The target was an HxlR-type helix-turn-helix domain protein from Bilophila, and the sequence used may cover only one domain of it. Its binding site combined a helical surface rich in basic residues with neighbouring strands and the proline-rich loop between them.

Target sequence: MKQIKPQYNCSLELAMELVGGKWKLVLLWHLLSGTKRFSEIKRKLGDITQKMLTLQLRELEAAGLLTRTVYPVIPPHVEYSLTERGIELAPVLRGLCAWSGKYAVEKGITLAPLPPSRDGKDLPGAAESFPEA

The starting design was an 89-residue helical minibinder: SNDPAANARAVRILEGFGLDKLKEEIGDAVVMTSAISNDVEYMLEQGLISEEVFEALMAVISKAWMAAEGDIDLFVEKMYEFMEELRNQ

The two are predicted to dock like this:
């Protein structure tokens, strides 16, 4: 698990430690629309692995940006939602999206959400197929 | 439980999760159990499994969770135990 140091050269280096990498900001972005379960987040992110998502969630929880809620039902129901500190990132994320959206228009880059797989490729056992005989 | 073909299908789906690898990758019994159940619910919602297969899957998951009392190693052990029981029905 990533450790936060007591000292950084600048606030941007701290920011990269907290929310940097391929997945953390996009994960937080999806949680802005509301509380989600592990597999829902995985489907929203597309090609993230189970291992990587587990790591991302643990690091974001340790940073105080999201929280896990465990409901006492059987089988257990676990949800993830932004903390108040996590919600404070919304204008930062919108600003980054606005900047990159302008970049995309200028460079002719298509911005379209990738739909989740409907054929079960993102589900455990996808290689085995789920024929309903 | 009700239909041997549905039971066999449920066992194949549970085998497809790769439970030992999933345990290693997630490392948390409550998160692992919740993720598996969420995927099974999604399969039903998408029409990928019948209600009979769904019920068989959820019964195994629920019994394994109850028996394991939060221990991920025991959860996987109980999953295999209850999968074998289901296969023999």

All structures and binding outcomes described here were computed rather than measured.

The first variant carried T33N, in binder helix 3, where Thr33 rested against target Pro76. The swap was predicted to be very harmful, and no reliable binding arrangement emerged. Asparagine lacks threonine's methyl group and probably suited the nonpolar proline ring less well.

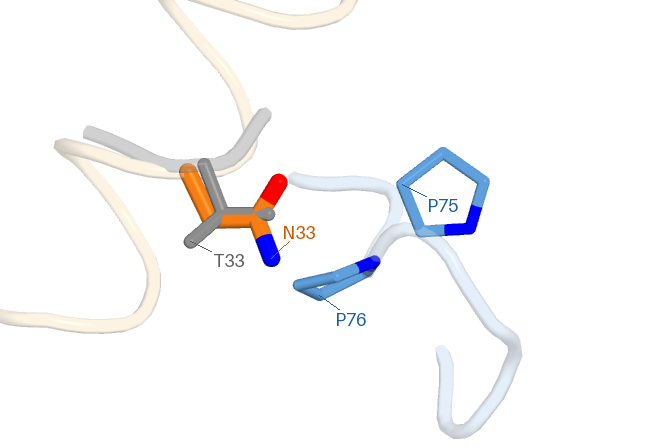
T33N beside target Pro75 and Pro76, with the old side chain gray, the new one orange and target residues blue. Throughout, dashed lines are the polar contacts of just the one model drawn; a bond that most other predictions lack is treated as absent in the text.

E25A shortened a helix 2 glutamate that lay against target Lys51. This was predicted to be helpful, and the variant became the running best. Ala25 touched target Gln50 and Lys51, and its backbone hydrogen-bonded to Thr54, while binder Ser34 and Ser37 gained hydrogen bonds to target Arg37. The smaller side chain may have let the helix settle closer.

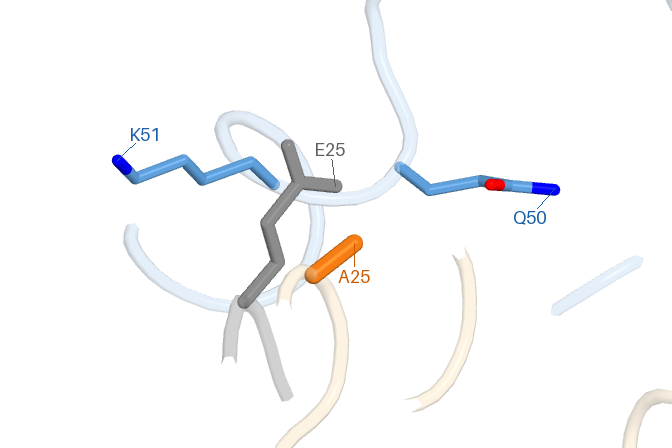
E25A with target Gln50 and Lys51.

In helix 3, V30N replaced a valine that contacted target Pro76 and Val78. The swap was predicted to be harmless but brought no gain, so it was not kept. Asn30 leaned on target Val70 instead, and contacts elsewhere were both made and lost, perhaps balancing out.

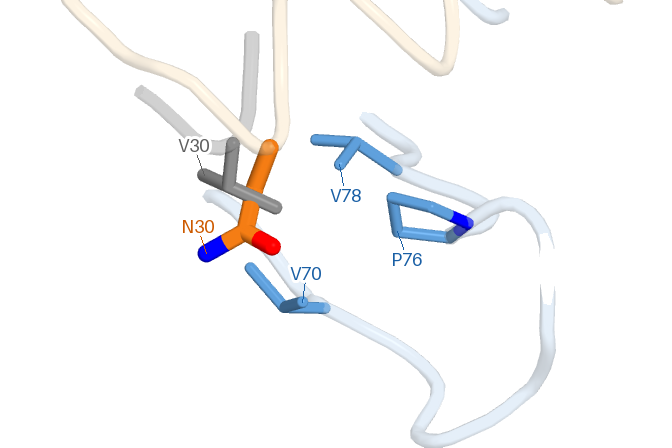
V30N with target Val70, Pro76 and Val78.

Binder Trp65, in helix 4, covered target Ile74 and Pro76. Its swap, W65L, was predicted to be very harmful, and the binder could no longer be placed with confidence. Although hydrophobic, leucine probably could not span this loop as the broad indole ring had.

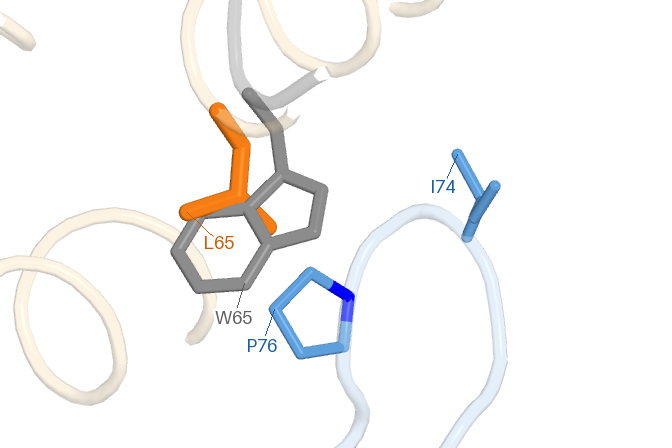
W65L with target Ile74 and Pro76.

R12I changed a helix 1 arginine that only grazed target Pro131. It was predicted to be harmless, leaving the running best unchanged. The binder shifted and Ile12 made no lasting target contact, suggesting that the arginine had contributed little.

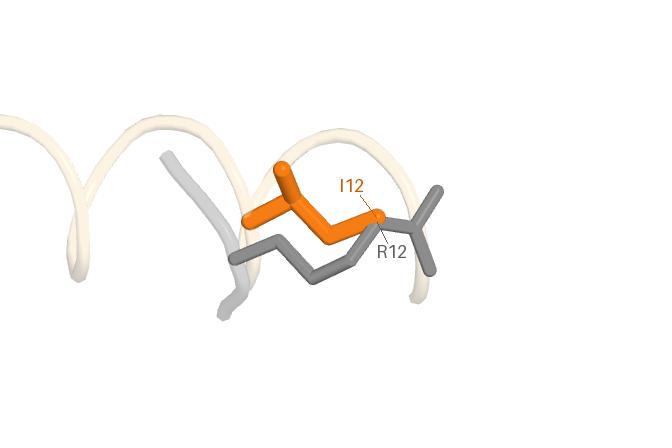
R12I, with no target residue near enough to draw.

I49V trimmed a binder loop residue that had no consistent contact with the target. The predicted effect was neutral, and the swap was not retained. Val49 also stayed out of the interface, which likely explained the tolerance.

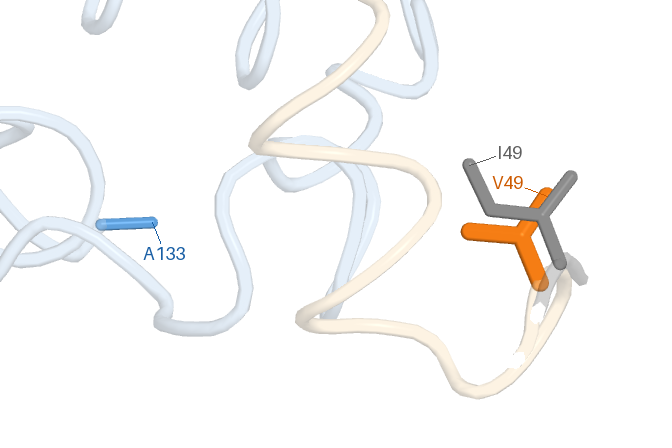
I49V with target Ala133.

Y42R replaced a helix 3 tyrosine lying against target Arg43 and Phe130. This swap was predicted to be harmful. Arg42 still touched target Arg43, but now placed two positive charges together. Repulsion may explain why the binder moved and its Asn38 lost contact with target Ser39.

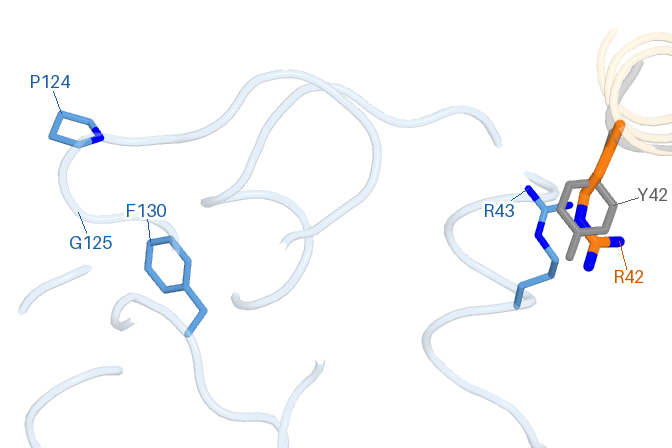
Y42R with target Arg43, Pro124, Gly125 and Phe130.

I26A cut back a helix 2 isoleucine that sat against target Phe38 and hydrogen-bonded through its backbone to Arg58. It was predicted to be very harmful, with no dependable model of the complex. Alanine probably left too little hydrophobic surface against the phenyl ring.

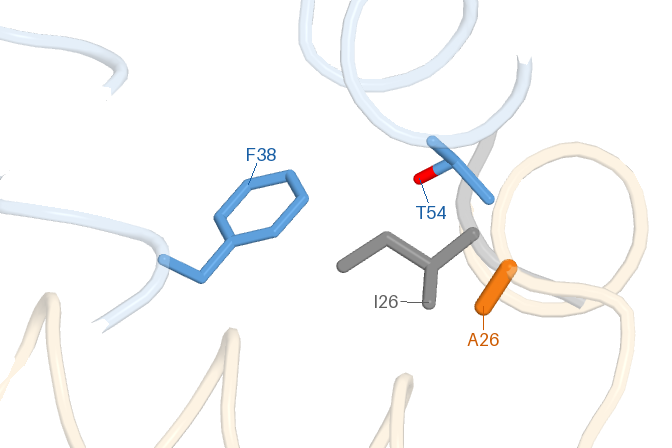
I26A with target Phe38 and Thr54.

One variant combined R9L, G16A and S37E. In the running best, Arg9 and Gly16 of helix 1 had no persistent target contacts, while Ser37 of helix 3 hydrogen-bonded to target Arg37 and touched Pro75. Together the swaps were predicted to be very harmful. Leu9 and Ala16 stayed unengaged, Glu37 formed a salt bridge with target Arg37 but left Pro75, and the binder shifted. Glutamate may have been too long here, though no single swap could be blamed.

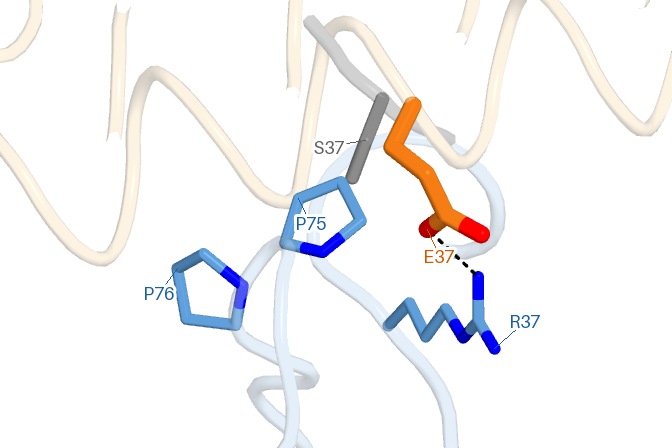
S37E with target Arg37, Pro75 and Pro76.

A35W enlarged a helix 3 alanine that touched target Phe38 and hydrogen-bonded through its backbone to Ser39. The change was predicted to be very harmful. Trp35 reached target Phe38, Ser39 and Gln50, but the backbone bond disappeared. Binder Ala25, Ile26 and Val30 also lost their respective contacts with target Thr54, Phe38 and Val78, suggesting that the large ring wedged the surfaces apart.

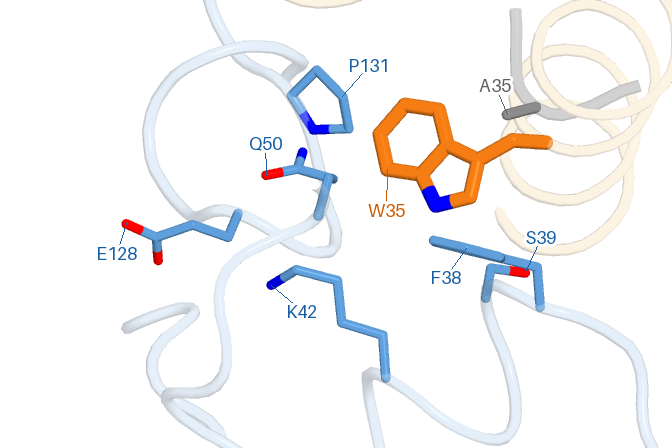
A35W with target Phe38, Ser39, Lys42, Gln50, Glu128 and Pro131.

I26T put a polar, branched residue in place of the binder isoleucine against target Phe38. It was predicted to be very harmful. Thr26 kept the backbone hydrogen bond to target Arg58 but no longer touched Phe38. Taken with the alanine result, this implied that the position needed a substantial hydrophobic side chain.

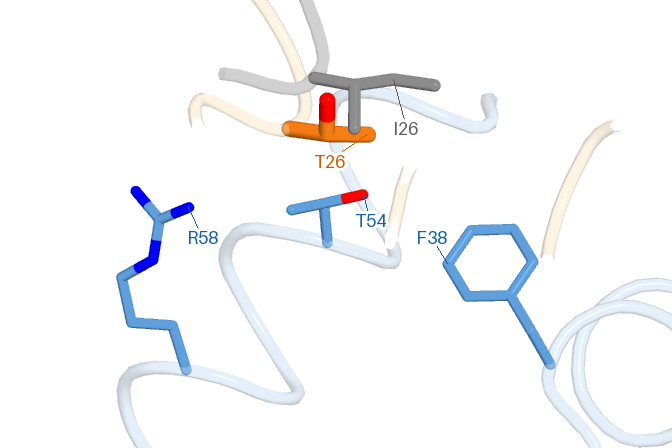
I26T with target Phe38, Thr54 and Arg58.

S37Y replaced the binder serine that bonded to target Arg37 and touched Pro75. This swap was predicted to be very harmful. Tyr37 still met the proline but lost the hydrogen bond, and binder Ser34 lost bonds to target Arg37 and the Pro76 backbone. Bulk here probably disturbed the surrounding polar network, which would also fit the glutamate variant.

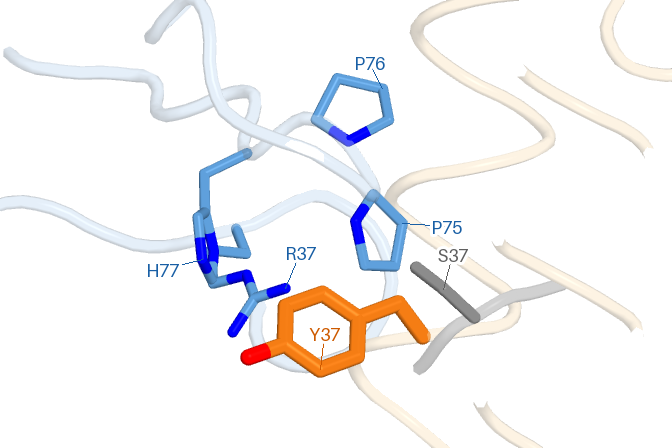
S37Y with target Arg37, Pro75, Pro76 and His77.

In helix 1, I13A shortened an isoleucine with no stable target contact. Predicted to be harmless, it did not displace the running best. Ala13 only brushed target Gly125, so the position seemed peripheral.

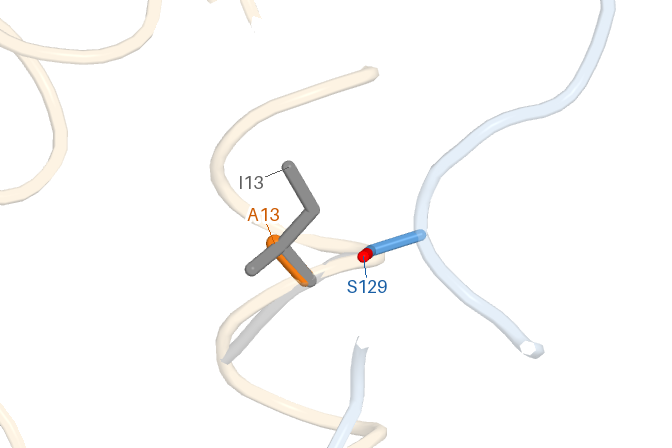
I13A near target Ser129, with the old binder laid onto the new pose.

L22I, V31L and M43I came together. Leu22 in helix 2 had touched target Gln50, while Val31 and Met43 in helix 3 had touched target Phe38 and Phe130, respectively. The combination was predicted to be helpful, and all three swaps joined E25A in the running best. Leu31 kept target Phe38 and also reached Val78 and Tyr80, Ile22 only skimmed Gln50, and Ile43 met Leu123. Binder Val30 traded target Val78 for Val70. Fuller packing by the longer leucine was a plausible reason, but no variant isolated it.

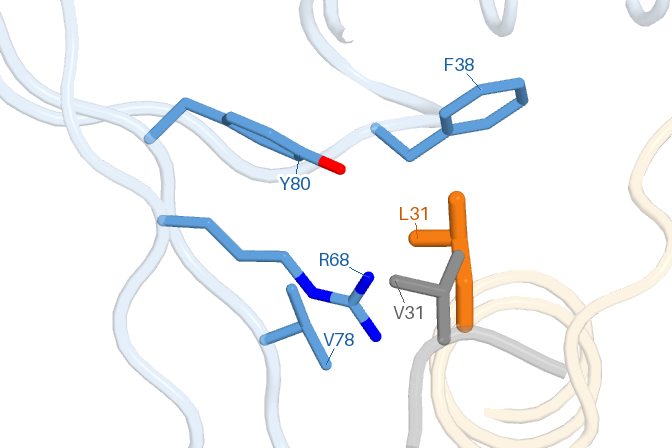
V31L with target Phe38, Arg68, Val78 and Tyr80.

S34D placed a negative charge in helix 3, where Ser34 had hydrogen-bonded to target Arg37 and the backbones of Pro76 and Val78 while resting on His77 and Val78. The swap was predicted to be helpful and was carried forward. Asp34 formed a salt bridge with target Arg37, keeping the packing and the Val78 backbone bond. Binder Asn38 gained hydrogen bonds to target Arg43 and the Glu40 backbone. A short acid apparently complemented this basic patch without crowding it.

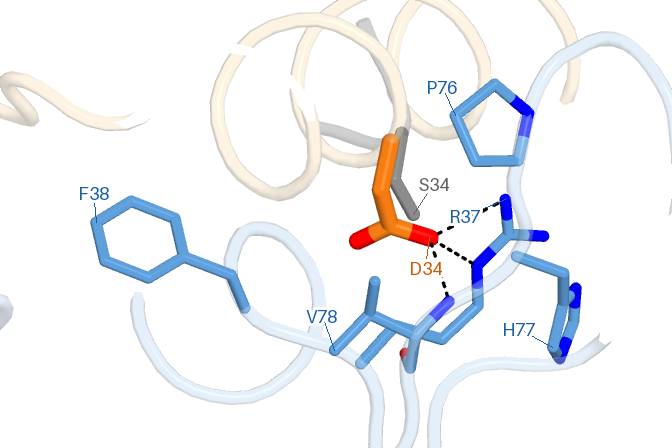
S34D with target Arg37, Phe38, Pro76, His77 and Val78.

Another variant carried I13Y, D28Y and A35Q. Binder Ile13 had grazed target Pro124, Asp28 in a loop had formed a salt bridge with target Arg68, and Ala35 had contacted target Phe38 and Ser39. The set was predicted to be very harmful. The binder shifted, with Tyr13 brushing target Leu123, Tyr28 lying on Thr54, and Gln35 keeping Phe38 but losing the bond to Ser39. Either the lost salt bridge or crowding at position 35 could have contributed, and the effects could not be separated.

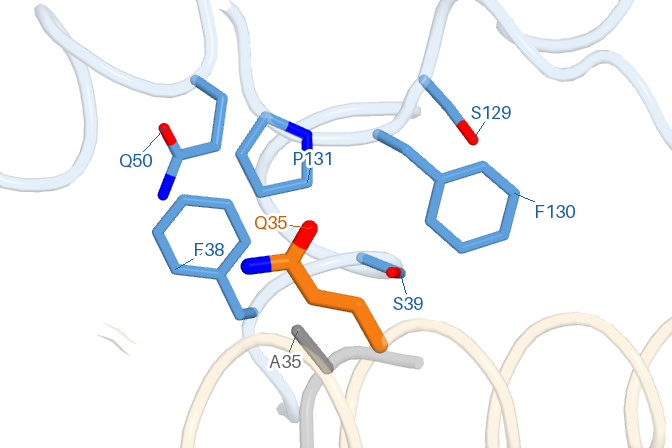
A35Q with target Phe38, Ser39, Gln50, Ser129, Phe130 and Pro131.

I22Y, D39Q and E41Y were also tried as a set. Binder Ile22 had lightly touched target Gln50, Asp39 had bonded to target Ser39 and paired with Arg43, and Glu41 had paired with target Arg37. These swaps were predicted to be harmful. Tyr22 packed against target Gln50 and hydrogen-bonded to it, but Gln39 made only a hydrogen bond to Arg43, and Tyr41 found no steady partner. Losing the salt bridges probably outweighed the gain, although individual effects were unresolved.

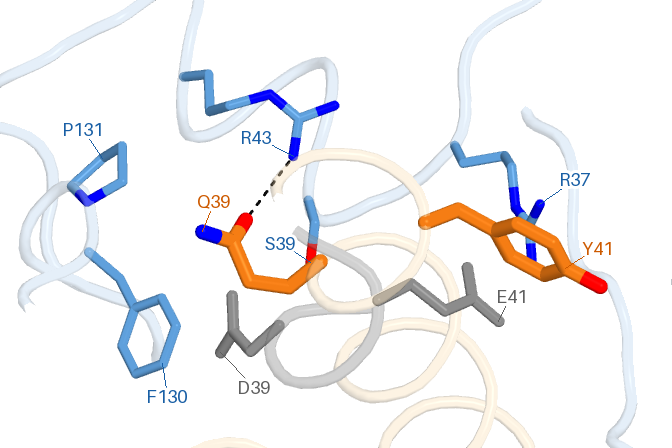
D39Q and E41Y with target Arg37, Ser39, Arg43, Phe130 and Pro131.

L31Q introduced an amide where binder Leu31 nestled among target Phe38, Val78 and Tyr80. It was predicted to be harmless, and leucine stayed in the running best. Gln31 kept those contacts and hydrogen-bonded to Tyr80, perhaps offsetting the cost of a polar group in nonpolar surroundings.

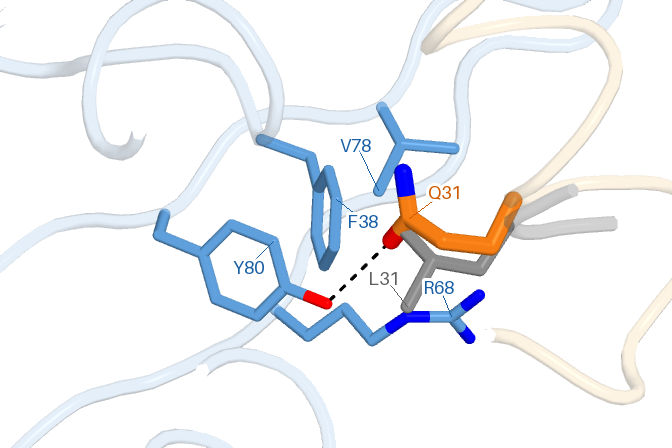
L31Q with target Phe38, Arg68, Val78 and Tyr80.

L48T altered a binder loop leucine that made only glancing contact with target Ala126, Ala127 and Glu128. The swap was predicted to be very harmful, and no trustworthy placement was found. Such faint contacts did not explain the result, though the leucine may have supported the binder's own fold.

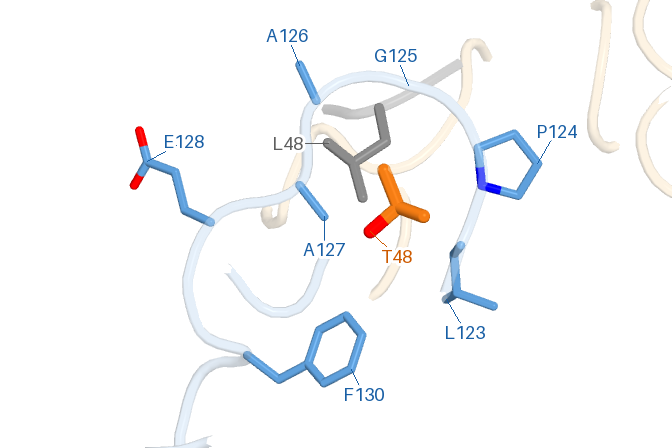
L48T near target Leu123 through Glu128 and Phe130, with the variant laid onto the earlier design's pose.

The best design overall carried L22I, E25A, V31L, S34D and M43I, which together were predicted to be very helpful relative to the start.

Final sequence: SNDPAANARAVRILEGFGLDKIKEAIGDAVLMTDAISNDVEYILEQGLISEEVFEALMAVISKAWMAAEGDIDLFVEKMYEFMEELRNQ

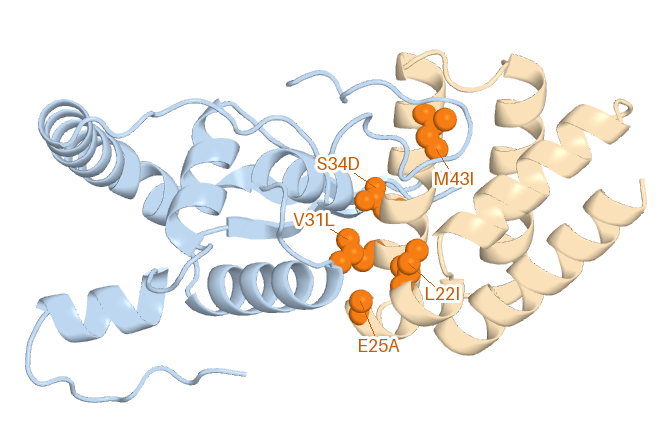
The whole final complex, with the target pale blue, the binder pale orange and side chains that differ from the start as orange spheres.

The predictions favored a binder whose helix 3 met the target's basic patch with acids: Asp34 and Glu41 facing target Arg37, and Asp39 facing target Arg43, supported by hydrogen bonds from binder Asn38. In the preceding loop, Asp28 paired with target Arg68. They also favored substantial hydrophobic side chains at Ile26, against target Phe38, and Trp65, over target Ile74 and Pro76, with binder Thr33 beside that proline. At binder position 31, either leucine or glutamine spanned target Phe38, Val78 and Tyr80.

Small residues were favored at binder Ala25, Ala35 and Ser37. The predictions argued against bulk at positions 35 and 37, smaller side chains at 26 and 65, asparagine at 33, a positive charge at 42 and threonine in place of Leu48. Less certainly, because those swaps came in groups, they also argued against removing the acids that faced the target's arginines.